# Antibody edits against an ECF-subfamily RNA polymerase sigma-24 subunit

The bacterial target: MCDGPEAGLAHIEAALEQGELANYYLAHSARADMCRRLGRTAEARASYEKALALTQQEPERKFLQERIRQLK

The starting antibody Fv, numbered sequentially along each chain: VH: QVQLVESGPGLVQPSQSLSITCTVSGFSLRVKIIHWVRQSPGKGLEWLGVIFAKGSTFYNAAFISRLSITKDNSKSQVFFKMNSLQPNDTAVYYCDRLRLGILAMDYWGQGTLVTVSA VL: DVLMTQSPLSLPVSLGDQASISCRSSQTVLDGNGKNWLEWYLQKPGQSPKLLIYKGSNRAYGVPDRFSGSGSGTDFTLKISRVEAEDLGVYYCFQSLGHQHTFGGGTKLEIK

In silico complex, binder last:
């Protein structure tokens, strides 16, 4: 809202580097969405794949796989 | 001291919109994640959604068509808006902080009762 | 949707008794790193819920050691070794693995 996608992405990346959010499924999905909005497709895919590694729930896996498929 | 305080309208007419403001203190919305939860006699506790520090949101699928969460970091306020209220939306609405390090909701607001008239 | 089922719905006890509350999820809450995204909350009368246990078995700050969480995957238990009056209220389990998060229906711990 106040900071825009690039500033928001920097803060999420710092928290993930520190490991505080490293195992948080939703944090990786949030990072992926920000990267996608910025056109950073490879980073978005990598973040969705990290989220995919964190869940065994089939509906969530299908959701993430579709998001990965739609990246272009 | 960490504190979250919800402020809402109290009474809402059917089909109208609900707006609740969560005012936080003792931490920065620039780095913390806020969840929303409601509690009703009929459905108990229901998770409604989350807004991340950088503005990304995720909503409970049952509410996604009528729910919007936004915030203003400089005012330390999170805004919850839900459209098309019906009597079964009567509940106490909470905003909650996710504690980094443990990734669980460690601080809850006192809650604000919203009653949707019949 | 991940359904969280608690039992019993009501648990009458005498002070000093051990209490045991069950929570079962319809899908695993164990993540790919072996962590269970399962929390327990206590709501005392007239108060907001408060966190007791996170990641299945870890006590939150200030929670007495008479509270212990156990279980993995789909079946979880909260135990209170010696119930005190301050422990009375409604206990909720909560899963937070995925885009959808779900509370159990609650278990009311009350005096006989």
């Amino acid at each position: 809202m106040c900071d825009g996608p690039e500033a928001g992405l920097a803060h999420i990346e710092a928290a993930l580097e520190q490991g505080e959010l490293a195992n948080y499924y939703l944090a990786h999905s949030a990072r992926a969405d920000m990267c996608r909005r910025l056109g950073r497709t490879a980073e978005a895919r990598a973040s969705y794949e990290k989220a995919l590694a964190l869940t065994q729930q089939e509906p969530e896996r299908k959701f993430l796989q579709e998001r990965i498929r739609q990246l272009k | 001291q960490v504190q979250l305080v919800e402020s809402g309208p109290g009474l809402v007419q059917p089909s109208q919109s609900l707006s609740i403001t969560c005012t936080v203190s003792g931490f920065s919305l620039r780095v913390k994640i806020i969840h929303w939860v409601r509690q009703s006699p009929g459905k108990g506790l229901e998770w409604l959604g989350v807004i991340f520090a950088k503005g990304s949101t995720f909503y409970n699928a049952a509410f996604i068509s009528r729910l919007s969460i936004t915030k203003d970091n400089s005012k330390s306020q999170v805004f919850f808006k839900m459209n098309s209220l019906q009597p079964n939306d009567t509940a106490v609405y909470y905003c909650d902080r996710l504690r980094l390090g443990i990734l669980a909701m460690d601080y809850w607001g006192q809650g604000t009762l919203v009653t949707v008239s019949a | 949707d991940v359904l969280m089922t608690q039992s019993p719905l009501s648990l009458p006890v005498s002070l000093g008794d051990q209490a045991s509350i069950s929570c079962r999820s319809s899908q695993t809450v164990l993540d790919g790193n072996g962590k269970n995204w399962l929390e327990w909350y206590l709501q005392k009368p007239g108060q907001s819920p408060k966190l007791l246990i996170y990641k299945g078995s870890n006590r939150a700050y200030g929670v007495p050691d008479r509270f212990s969480g156990s279980g993995s995957g789909t079946d979880f238990t909260l135990k209170i070794s010696r119930v005190e009056a301050e422990d009375l209220g409604v206990y909720y389990c909560f899963q937070s693995l995925g885009h959808q998060h779900t509370f159990g229906g609650g278990t009311k711990l009350e005096i006989k």

Every structure and outcome here reflects a computer model's view of the interface rather than a laboratory measurement.

## Aspartate in place of heavy-chain Phe52

This edit is predicted to diminish binding, so the starting design remains the template. In CDR-H2, Phe52 rests against target Tyr24, Leu26, Ala27 and Ala30. The mutant cannot be placed reliably, perhaps because a charge is costly on such a nonpolar patch.

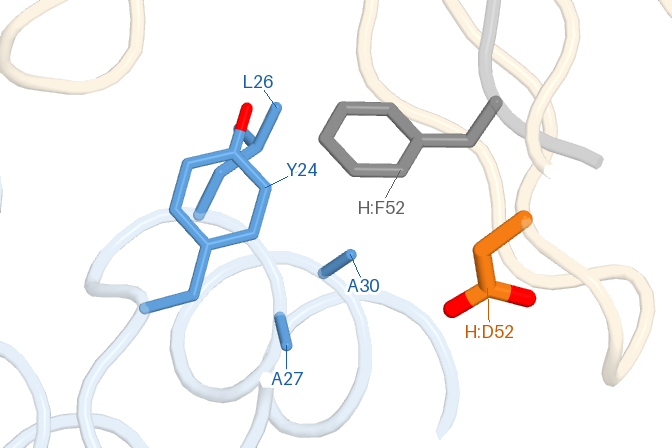
Aspartate in place of heavy-chain Phe52 near target Tyr24, Leu26, Ala27 and Ala30, with the old side chain gray, the new orange and the target blue. Throughout, dashed lines are the polar contacts of just the one model drawn; only those that persist from model to model count as bonds in the text.

## Valine in place of heavy-chain Ala53, isoleucine in place of heavy-chain Ser56, asparagine in place of light-chain Leu97

Predicted affinity is higher, and this mutant becomes the template. Where Ser56 touches target Ala30, Ile56 reaches Met34, a plausible hydrophobic gain. Val53 makes no consistent contact, while Asn97, in CDR-L3, keeps the backbone hydrogen bond to target Gln57. No edit can be credited individually.

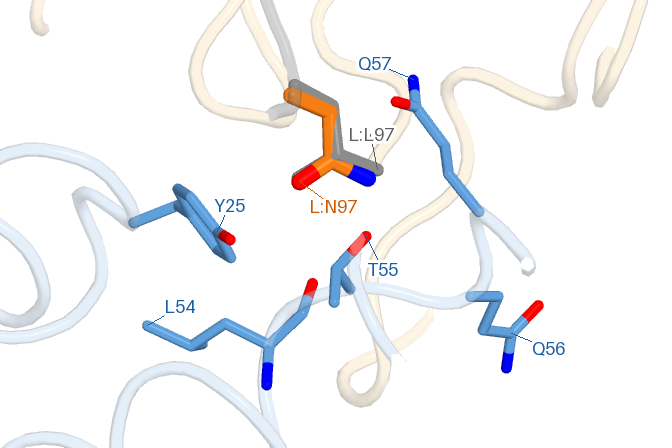
Asparagine in place of light-chain Leu97, near target Tyr25 and Gln57.

## Asparagine in place of heavy-chain Gly55

The mutant is predicted to bind worse and is dropped. Gly55 has no regular target contact, yet replacing it leaves the binding position uncertain. Lost contacts cannot explain this; CDR-H2 may accommodate asparagine poorly with its present neighbors.

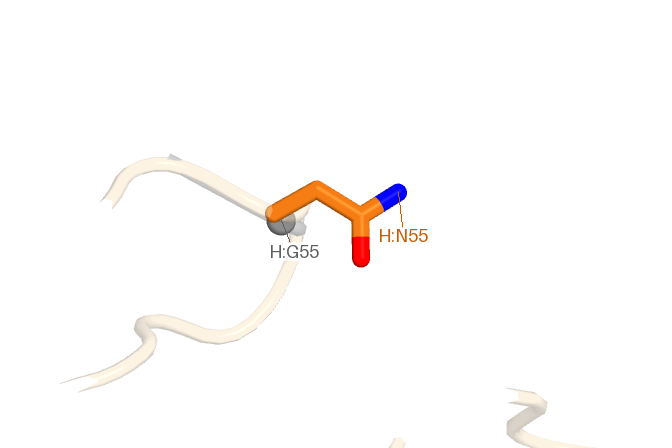
Asparagine in place of heavy-chain Gly55, overlaid on the template's pose, with no target residue close enough to draw.

## Isoleucine in place of heavy-chain Leu103, alanine in place of light-chain Thr28, lysine in place of light-chain Asn97

Together these edits are predicted to diminish binding greatly, and the template stands. In the template, Leu103 (CDR-H3) grazes target Glu20, Leu21 and Tyr24, Thr28 (CDR-L1) lies against target Gln56, and both Thr28 and Asn97 form backbone hydrogen bonds with target Gln57. The mutant yields no dependable structure, leaving the cause unresolved.

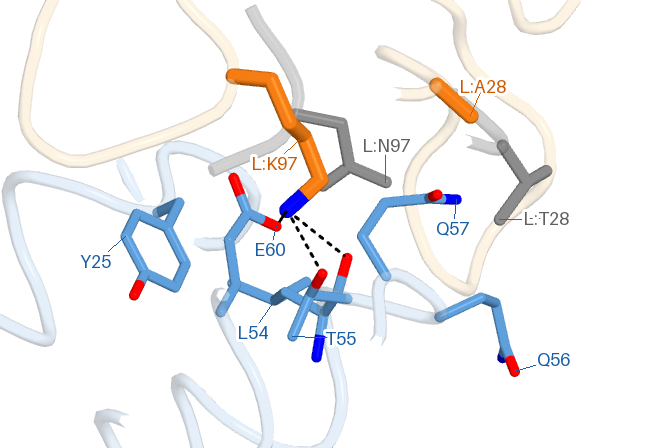
Lysine in place of light-chain Asn97 and alanine in place of light-chain Thr28, near target Gln56 and Gln57.

## Glutamate in place of light-chain Gln95, serine in place of light-chain Asn97

This pair is predicted to boost binding, and both edits enter the template. Glu95 gives up the hydrogen bond that Gln95 makes to target Gln57. Ser97 now bonds to Gln57 through a side chain, where Asn97 has a backbone bond. A small hydroxyl may suit this polar spot, although either edit could be responsible.

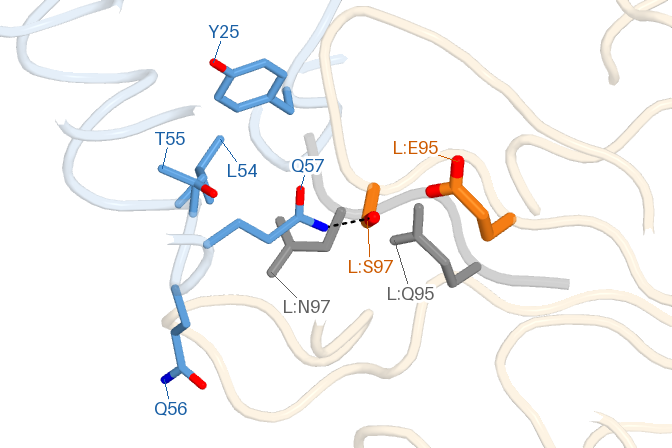
Serine in place of light-chain Asn97 and glutamate in place of light-chain Gln95, near target Gln57.

## Serine in place of heavy-chain Ile56, leucine in place of light-chain Ser97

Predicted affinity is much lower, so neither reversion is kept. In this template, Ile56 nestles against target Gly8, Ile12 and Met34, whereas serine only brushes Ala30 and Met34. Leu97 touches target Gln57 without hydrogen bonding. Both losses probably matter, but their shares are unknown.

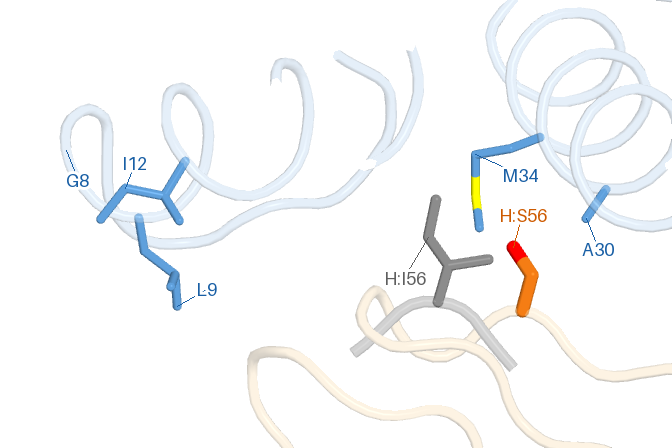
Serine in place of heavy-chain Ile56, near target Gly8, Ile12, Ala30 and Met34.

## Isoleucine in place of heavy-chain Phe52, asparagine in place of heavy-chain Gly55

The mutant is predicted to bind better and takes over as the template. Ile52 covers less than phenylalanine but retains target Tyr24 and Leu26. Asn55 hydrogen bonds to target Asp3, which also gains a salt bridge with heavy-chain Lys54. Since Asn55 alone was unfavorable in an earlier template, its value seems to depend on context, possibly the smaller residue at 52.

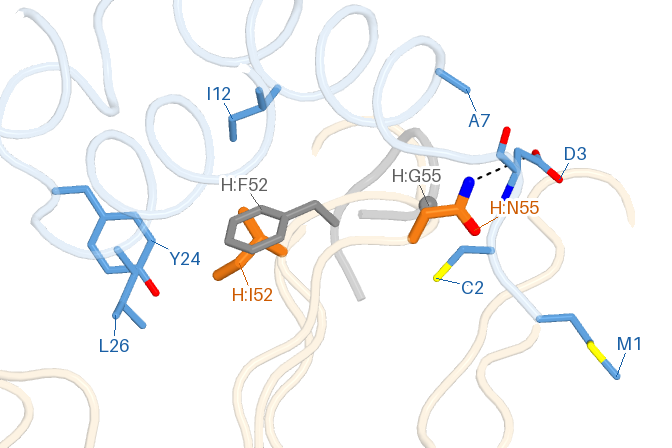
Isoleucine in place of heavy-chain Phe52 and asparagine in place of heavy-chain Gly55, near target Asp3, Tyr24 and Leu26.

## Asparagine in place of heavy-chain Arg99, histidine in place of light-chain Leu30, asparagine in place of light-chain Ser97

A large drop in predicted affinity leaves the template unchanged. Neither residue at heavy-chain 99 engages the target consistently, and His30, like Leu30, only skims target Gln56. Asn97 returns to a backbone bond with target Gln57, while heavy-chain Ile52 loses target Tyr24. This fits a preference for serine at 97 without isolating it.

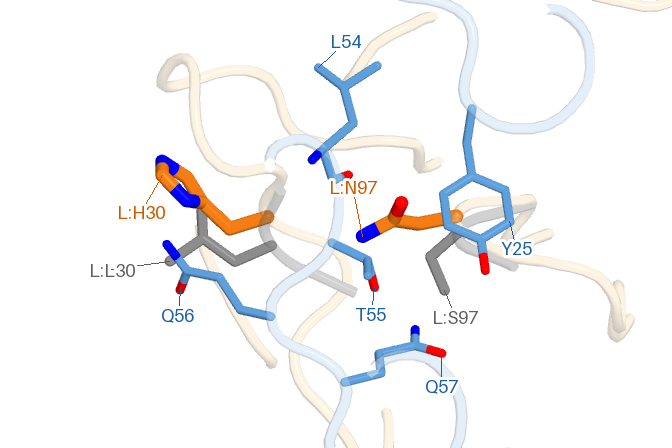
Asparagine in place of light-chain Ser97 and histidine in place of light-chain Leu30, near target Gln56 and Gln57.

## Glutamate in place of light-chain Trp37

This single edit is predicted to diminish binding sharply and is discarded. Trp37, in CDR-L1, presses against target Tyr24, while glutamate makes no lasting contact. The tyrosine ring probably needs the broad nonpolar surface that tryptophan offers.

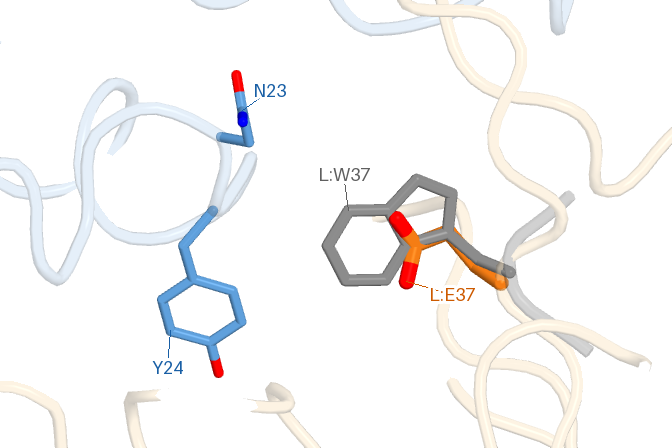
Glutamate in place of light-chain Trp37, near target Asn23 and Tyr24.

## Valine in place of heavy-chain Leu98

Predicted affinity is higher, and Val98 joins the template. Leu98, in CDR-H3, touches target Tyr24, but the shorter valine does not. The heavy chain also loses the Lys54 salt bridge to target Asp3 and the Ile56 contact with target Met34. These losses do not explain the gain.

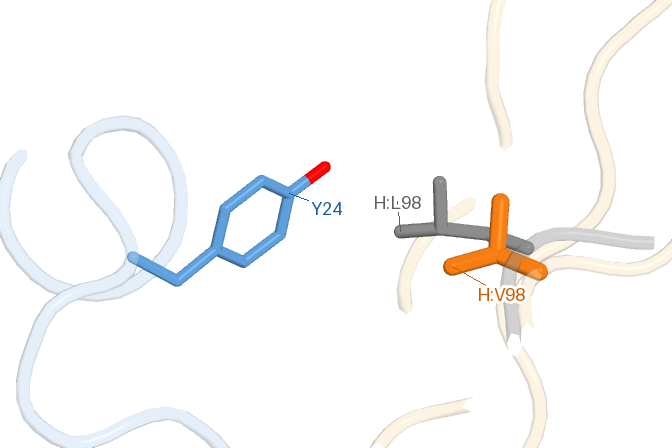
Valine in place of heavy-chain Leu98, near target Tyr24.

## Tyrosine in place of heavy-chain Arg30, leucine in place of light-chain Glu95

The pair is predicted to bind far worse and is set aside. Unlike Arg30, Tyr30 (CDR-H1) reaches target Gln18, and heavy-chain Lys32 gains a salt bridge with target Glu20. Leu95, like glutamate, hardly meets target Gln57. However, light-chain Gln27 and Thr28 lose their hold on target Gln56 and Gln57, which may outweigh the gains.

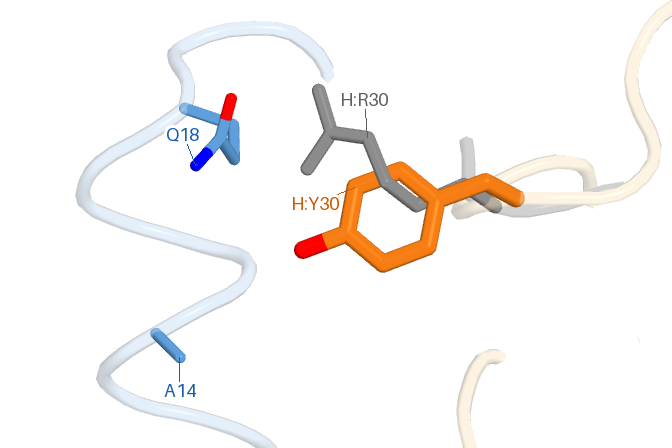
Tyrosine in place of heavy-chain Arg30 near target Ala14 and Gln18, with the old binder overlaid on the new pose.

## Methionine in place of heavy-chain Ile33, isoleucine in place of heavy-chain Leu103, tyrosine in place of light-chain Gly32

Predicted affinity is far lower, so the template stays. Met33 and Ile103 preserve contact with target Tyr24, and Met33 adds Leu21. Tyr32 keeps glycine's backbone bond to target Leu54 and spreads along Ala53 to Gln56. Meanwhile, heavy-chain Ile52 leaves target Tyr24, and heavy-chain Asn55 fits less closely against target Asp3. These mixed changes identify no clear cause.

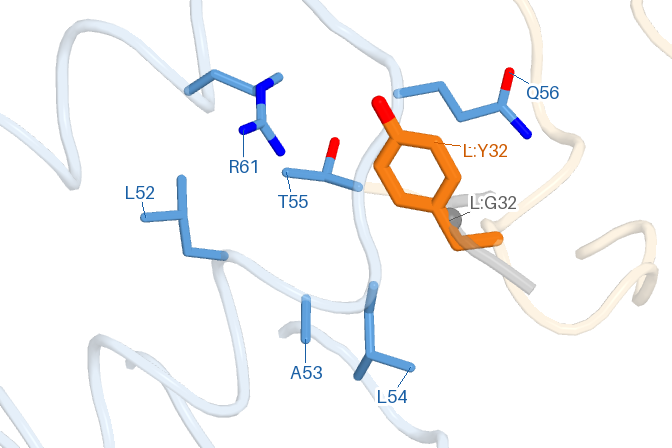
Tyrosine in place of light-chain Gly32, near target Ala53, Leu54, Thr55 and Gln56.

## Proline in place of heavy-chain Ile52, histidine in place of heavy-chain Gly101

The model predicts much worse binding, and neither edit is retained. Pro52 still meets target Tyr24, and His101, like glycine, scarcely reaches target Glu20. The contacts offer no explanation, though either edit could restrict the shape of its loop.

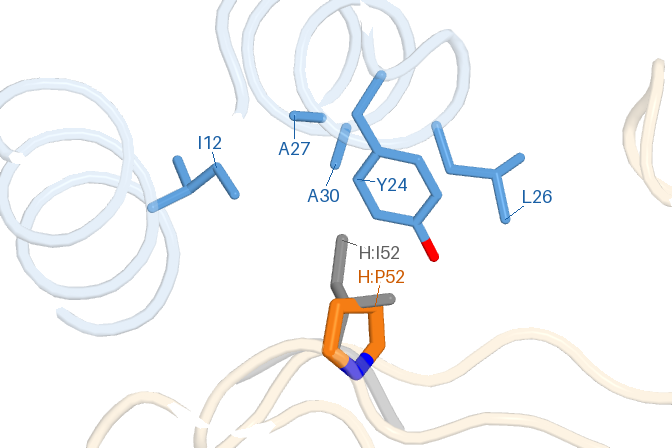
Proline in place of heavy-chain Ile52, near target Tyr24 and Leu26.

## Alanine in place of heavy-chain Val53, proline in place of heavy-chain Leu100, leucine in place of light-chain Gly32

Predicted affinity is essentially unchanged, and the template is kept. Ala53 retains target His11 but loses Ile12, while Pro100 adds target Leu21 to Glu20. Leu32 preserves the backbone bond to target Leu54 and also touches Ala53 and Gln56. Gains and losses may cancel, or each may be small.

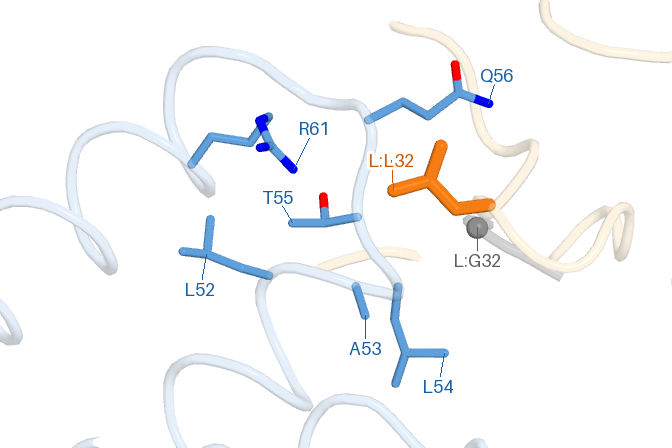
Leucine in place of light-chain Gly32, near target Ala53, Leu54 and Gln56.

## Leucine in place of heavy-chain Ile52, isoleucine in place of heavy-chain Leu100, leucine in place of light-chain Gly32

This combination is predicted to bind much worse and is not adopted. Leu52 trades target Tyr24 for Leu26, Ile100 adds target Leu21 to Glu20, and Leu32 lies along target Ala53 to Gln56. Leu32 was tolerated in the previous mutant, so suspicion falls on the heavy-chain edits, perhaps the lost Tyr24 contact.

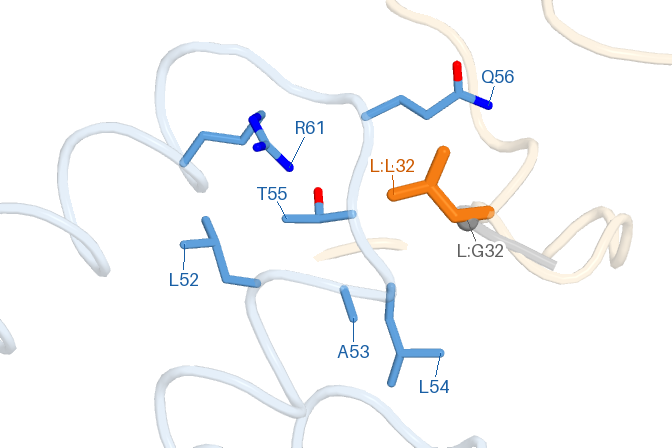
Leucine in place of light-chain Gly32, beside target Ala53, Leu54, Thr55 and Gln56.

## What the predictions favor

The best design is the template that gained Val98, confidently modelled and predicted to bind far better than the start. It carries heavy-chain Ile52, Val53, Asn55, Ile56 and Val98, and light-chain Glu95 and Ser97.

Its sequence: VH: QVQLVESGPGLVQPSQSLSITCTVSGFSLRVKIIHWVRQSPGKGLEWLGVIIVKNITFYNAAFISRLSITKDNSKSQVFFKMNSLQPNDTAVYYCDRVRLGILAMDYWGQGTLVTVSA VL: DVLMTQSPLSLPVSLGDQASISCRSSQTVLDGNGKNWLEWYLQKPGQSPKLLIYKGSNRAYGVPDRFSGSGSGTDFTLKISRVEAEDLGVYYCFESSGHQHTFGGGTKLEIK

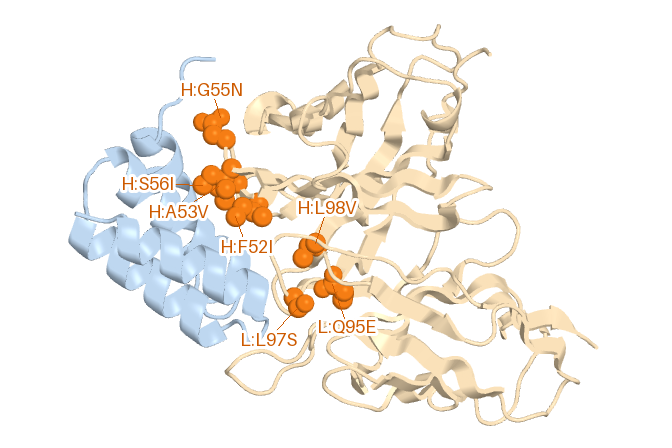
The final complex, with the target pale blue, the binder pale orange and side chains that differ from the start as orange spheres.

The predictions favor nonpolar side chains around target Tyr24, supplied by light-chain Trp37 and heavy-chain Ile33, Ile52 and Leu103. Heavy-chain Val53, Ile56 and Phe58 extend this cover across the target's helical residues Gly8, His11, Ile12, Leu26 and Ala30.

Polar sites appear to want hydrogen bonds: light-chain Ser97 and the Thr28 backbone to target Gln57, and heavy-chain Asn55, alongside Ile52, to target Asp3. Light-chain His99 bonds to target Ser29 and Glu60, and light-chain Asn33 to target Asn23, though neither was varied.

The predictions argue against acidic residues at heavy-chain 52 or light-chain 37, and against combinations that loosen the hold on target Gln57. Extra contact alone is a poor guide, since mutants with bulkier residues at light-chain 32 touch more there without any predicted gain.